Q: One histidine in this site sits on a strand that runs alongside the binder. What protein does it belong to?

A: A beta-hydroxyacyl-ACP dehydratase from a Candidatus Woesearchaeota archaeon. All structures and binding effects here are computed, and only experiments could confirm them.

Q: The target sequence is: MSLIPAIDNLRNQDGSLDADKIEQIIPYHRPFLLIEKILFLDKNKLTAVKHLNKDDFFFNGHFTDFPIMPVSMMIEGLGQAATLLIRYNIEQNLPKYVLAHKIQSHNELEVLAHKANDLVLNKPSFPGNTLRYEINLVEIDERRATLFGRIIKETKKIVDGSERITDEEIGQVKLVFGIVNRKEFRNRGLKR

The starting minibinder, our first template, is: SDDFEVEYFVSSPNSPEKKISEEELKELTKDNPFAKHFALFVFEDGKDFFKDFFGDFDEDDSELDVDIKSGGKTFKFIFRK

How do they meet?

A: The binder's second helix lays phenylalanines against the target, the following loop passes that histidine, His114, and the second strand pairs with target Ala116 to Leu121.

Q: In the binder, Phe41 touches target Ser72, Phe54 lies on target Ala113 to Lys115, and Asp61 bonds to target His114 and Lys115. How would you describe the impact of F41R, F54V and D61E?

A: Strongly negative, by prediction. No reliable binding arrangement emerges. Losing two aromatic contacts could explain it, but the mutations can't be separated.

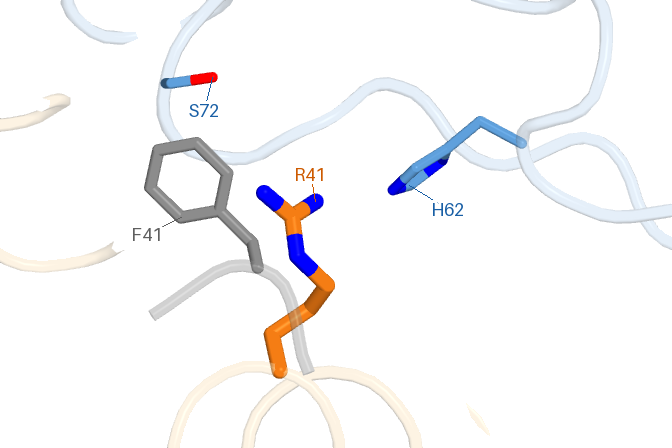
F41R near target His62 and Ser72, with the old side chain gray, the new one orange and target residues blue. These views use one predicted model apiece and draw its polar contacts as dashes; only those that persist from model to model count as bonds in the text.

Q: Binder Asp45, on the helix, has no lasting contact, while Lys69, on the strand, touches target Val120 and Asn122. Is D45H with K69V an improvement?

A: Yes, a predicted improvement, and it becomes the template. His45 makes no steady contact either. Val69 loses Val120 but keeps Asn122 and a backbone bond to target Leu121. Valine suits strands, so it may steady the pairing.

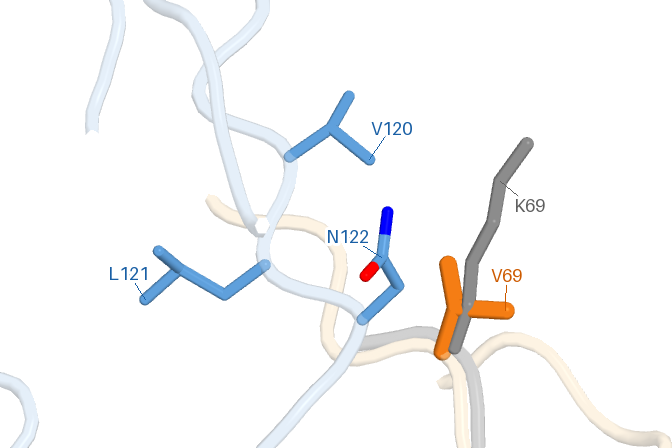
K69V beside target Val120, Leu121 and Asn122.

Q: The binder's helical His37 rests on target Phe63, and Phe41 on Ser72. Would H37A with F41Y tighten or loosen the grip?

A: Loosen it, in the model. Ala37 still reaches Phe63, and Tyr41 adds target Pro70 and a hydrogen bond to Ser72, but binder Ser62 loses its bond to target His114. Perhaps the new hydroxyl doesn't repay the loss of the histidine ring.

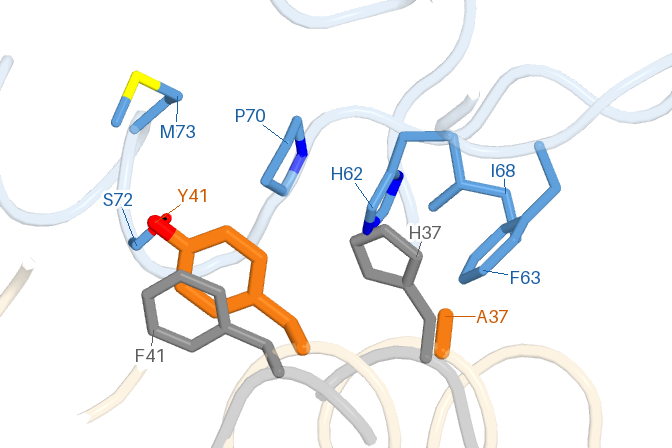
H37A and F41Y near target Phe63, Pro70 and Ser72.

Q: Binder Phe34 lies against target Val71 and Leu121 to Pro124. Does F34Y, with F41Q at the Ser72 contact, make association less stable?

A: Yes, it is predicted to be less stable. Tyr34 and Gln41 each bond to the target backbone, but their contacts with Val71, Asn122 and Ser72 are partly or wholly given up. This patch may prefer nonpolar coverage to extra hydrogen bonds.

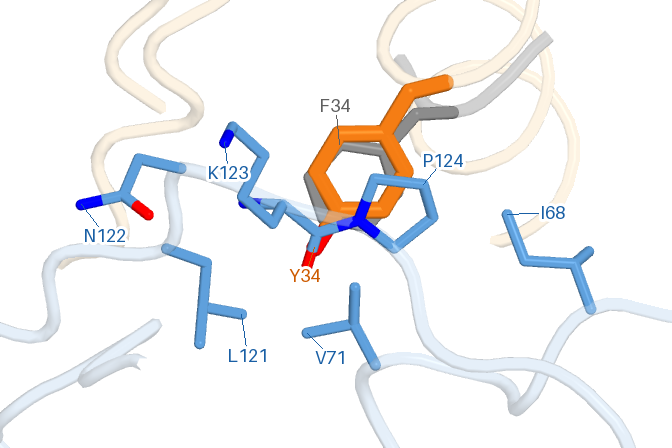
F34Y among target Val71 and Leu121 to Pro124.

Q: Binder Asp65 pairs with target Ala116 and Leu119, near the like-charged Asp118. What is the impact of D65E plus F41M, again over Ser72?

A: The prediction is very negative, with no dependable pose. Methionine lacks the flat ring and glutamate retains the negative charge, but the cause is unresolved.

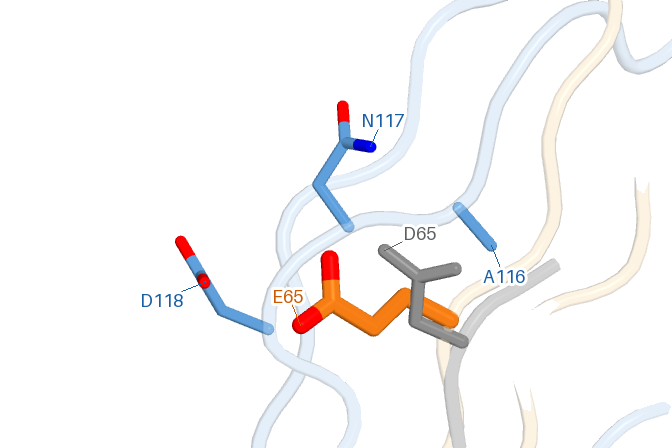
D65E near target Ala116, Asn117 and Asp118.

Q: The binder's helical Pro33 touches target Phe66, and its loop residue Phe57 meets target Leu112, His114 and Gly178. Does P33E with F57S improve binding?

A: No, a computed regression. Glu33 keeps its contact, but Ser57 only grazes target Phe185. Serine is probably too small to cover what the ring did.

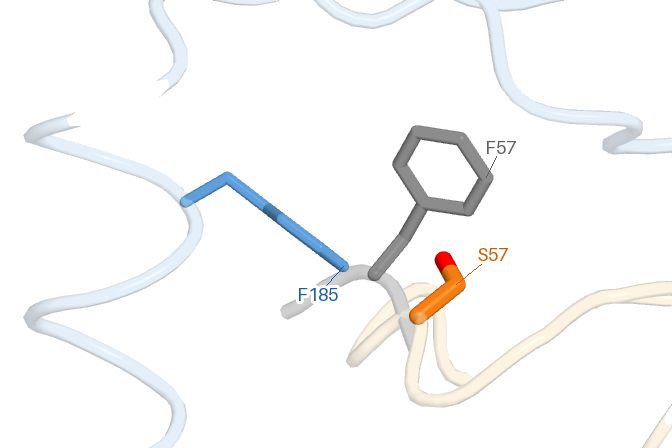
F57S near target Phe185, with the old binder overlaid on the new pose.

Q: Binder Leu40 has no regular contact, while Asp67 pairs with target Leu119 and Leu121 and touches Val120. Would L40F with D67K tighten or loosen the grip?

A: It is expected to loosen. Phe40 finds no steady partner and Lys67 keeps the same contacts, so the interface offers no clear explanation.

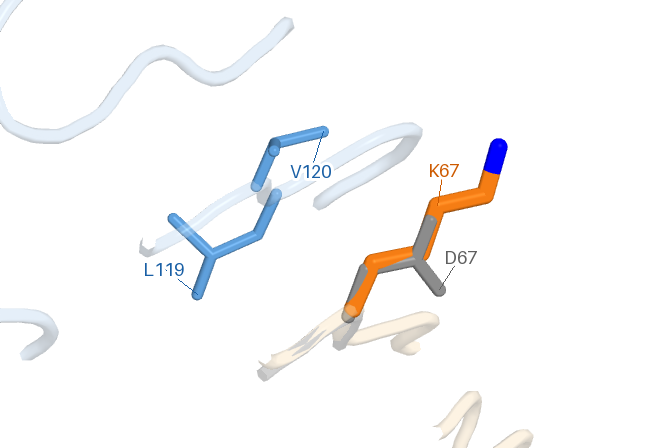
D67K beside target Leu119 and Val120.

Q: Binder Phe57 covers the Leu112 patch, Glu59 brushes target His114, and Glu63 bonds to target Lys115, Ala116 and Asn117. Do F57V, E59S and E63Q destabilize association?

A: Yes, greatly, as modelled. Val57 reaches only Leu112, Ser59 still brushes His114, and Gln63 keeps just the backbone pairing with Ala116. Losing both a ring and a salt bridge probably undermines this region.

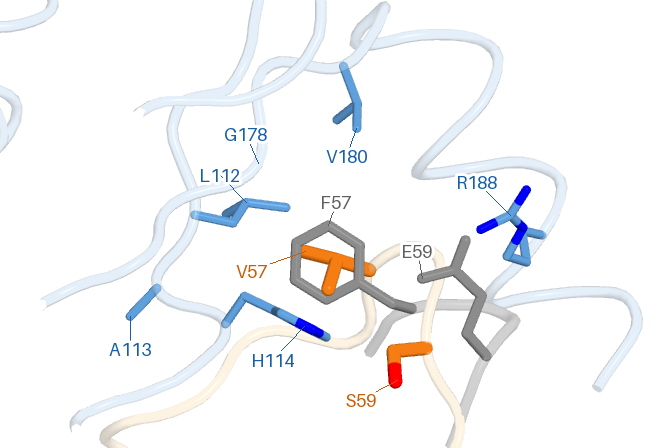
F57V and E59S near target Leu112, His114 and Gly178.

Q: Binder His37 touches target Phe63, helical Lys47 has no steady partner, and Asp67 lies on target Val120. What impact do H37Q, K47E and D67T have?

A: Positive, by prediction, giving a new template. Gln37 touches target His62 and Phe63 and bonds to the backbone of Met69 and Val71. Thr67 preserves the pairing, and Glu47 remains unpartnered. The amide's reach and threonine's liking for strands may both help.

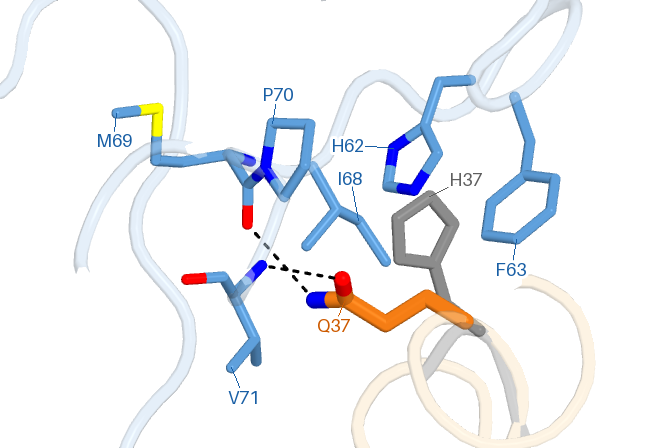
H37Q among target His62, Phe63, Met69 and Val71.

Q: On the binder's strand, Val66 touches target Leu119, and Ile68 skims target Val71 and Leu121. Is V66W with I68W an improvement?

A: No, a large predicted regression, with no convincing complex. Two tryptophans may crowd the paired strands.

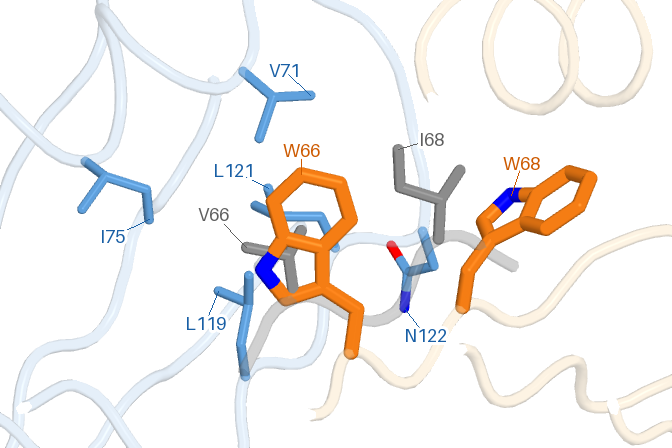
V66W and I68W near target Val71, Leu119 and Leu121.

Q: Binder Gln37 bonds to target Met69 and Val71, and binder Val69 to target Leu121. Would Q37S with V69P tighten or loosen the grip?

A: Neither, the model suggests, and the template stands. Ser37 still touches His62 and Phe63, and Pro69 meets target Val120 and Asn122, but those hydrogen bonds vanish. They seem dispensable here, perhaps because binder Phe34 picks up target Val71 and Met74.

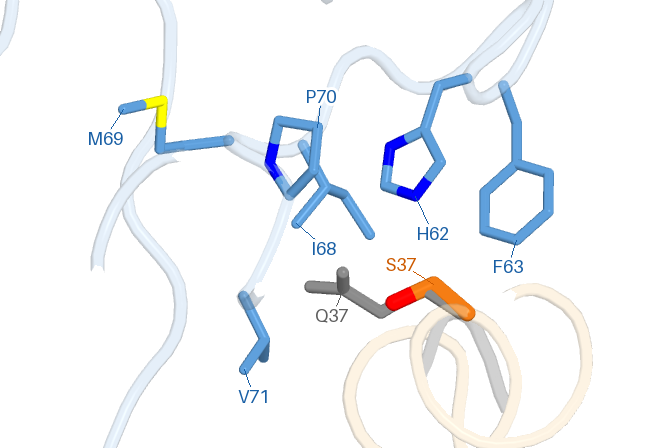
Q37S near target His62, Phe63, Met69 and Val71.

Q: Binder Phe57, Val66 and Ile68 face target Leu112, Leu119 and Leu121, respectively. Do F57I, V66F and I68F make association less stable?

A: Yes, far less in the prediction, which finds no trustworthy pose. A missing loop ring, a crowded strand or both could be responsible.

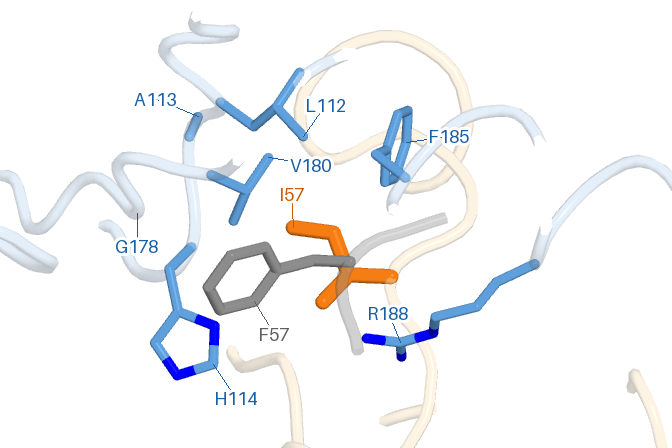
F57I near target Leu112, His114 and Gly178.

Q: Neither Lys51 on the binder's helix nor Lys73 on its third strand holds a contact. How would you describe K51D with K73F?

A: Positive, according to the model, and this variant becomes the template. Neither new residue contacts the target steadily, though binder Asp60 gains a bond to target His114, and Glu63 a salt bridge with target Lys115. The effect is presumably indirect, through charge or folding.

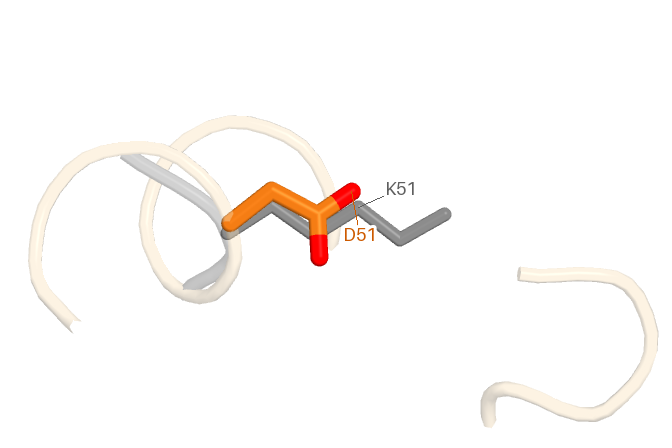
K51D, with no target residue close enough to draw.

Q: Binder Gln37 touches target His62, Phe63 and Pro70 and bonds to nearby backbone, while Phe38 rests on target Val71. Does Q37A with F38L improve binding?

A: No, the computed regression is large. Ala37 keeps only Phe63, Leu38 still meets Val71, and the salt bridge to target Lys115 disappears. Since the Ser37 variant held level without those backbone bonds, reduced packing is a likelier cause.

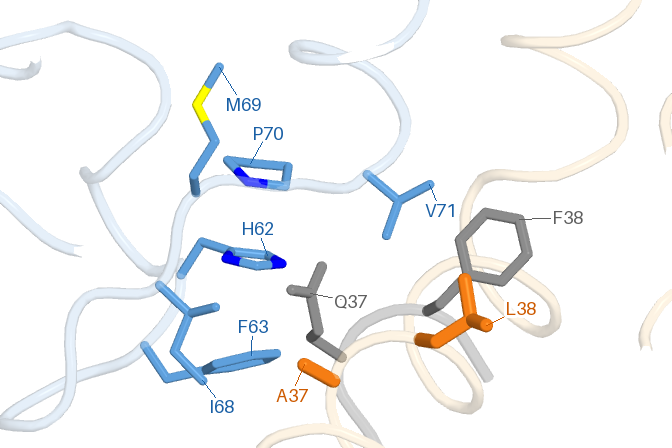
Q37A and F38L near target His62, Phe63 and Val71.

Q: Binder Phe54 spans target Ala113 to Ala116, and Glu63 forms that salt bridge with Lys115. Would F54M with E63S tighten or loosen the grip?

A: Neither, by prediction, so the template stays. Met54 still covers Ala113 to Lys115, and Ser63 loses the bridge but bonds to target His114, Ala116 and Asn117. A long nonpolar side chain and intact pairing apparently suffice.

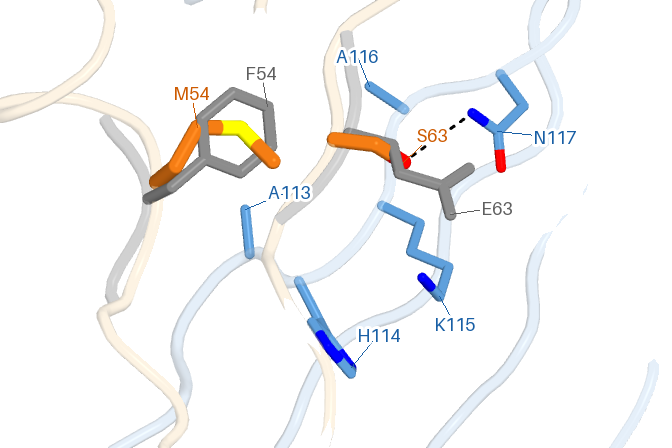
E63S and F54M along target Ala113 to Asn117.

Q: Binder Phe34, Phe41 and Phe54 lie at target Pro124, Ser72 and His114, respectively. Do F34W, F41Y and F54D destabilize association?

A: Yes, severely in the model, leaving no credible pose. Extra bulk or a buried charge might explain it.

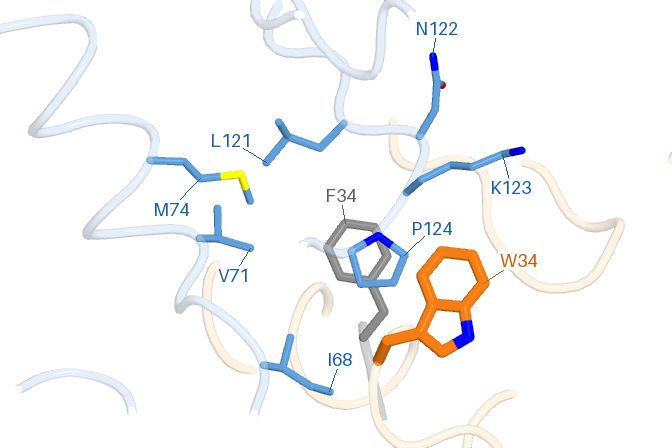
F34W near target Val71 and Leu121 to Pro124.

Q: Which design is best overall?

A: The one carrying H37Q, D45H, K47E, K51D, D67T, K69V and K73F, predicted to bind far better than the start: SDDFEVEYFVSSPNSPEKKISEEELKELTKDNPFAKQFALFVFEHGEDFFDDFFGDFDEDDSELDVTIVSGGFTFKFIFRK

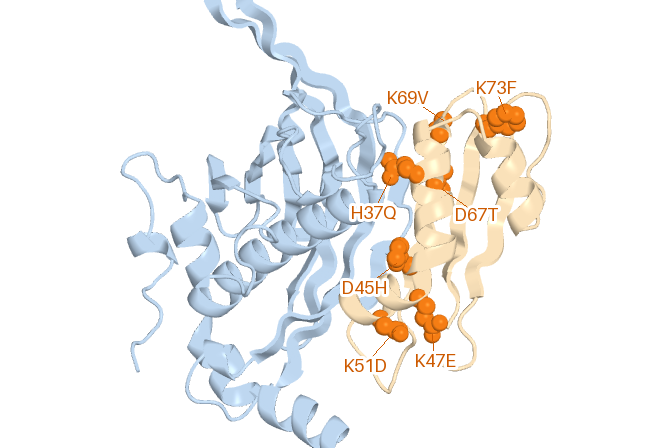
The final complex, with the target pale blue, the binder pale orange and mutated side chains as orange spheres.

Q: What does this target want from a binder?

A: The predictions favor phenylalanine at binder positions 34, 38, 41 and 57, covering target Leu121 to Pro124, Val71, Ser72 and the Leu112 patch. Binder Phe49 and Phe53 also line target Ile75, though neither is varied. Position 54 suits phenylalanine or methionine, and 37 suits glutamine or serine. The binder's strand should pair with target His114 to Leu121, with compact residues such as Val66, Thr67 and Val69.

The predictions discourage alanine at binder position 37, aromatics at 66 and 68, and replacing the rings at 34, 41 or 57. Every variant combines mutations, so each single preference remains an inference.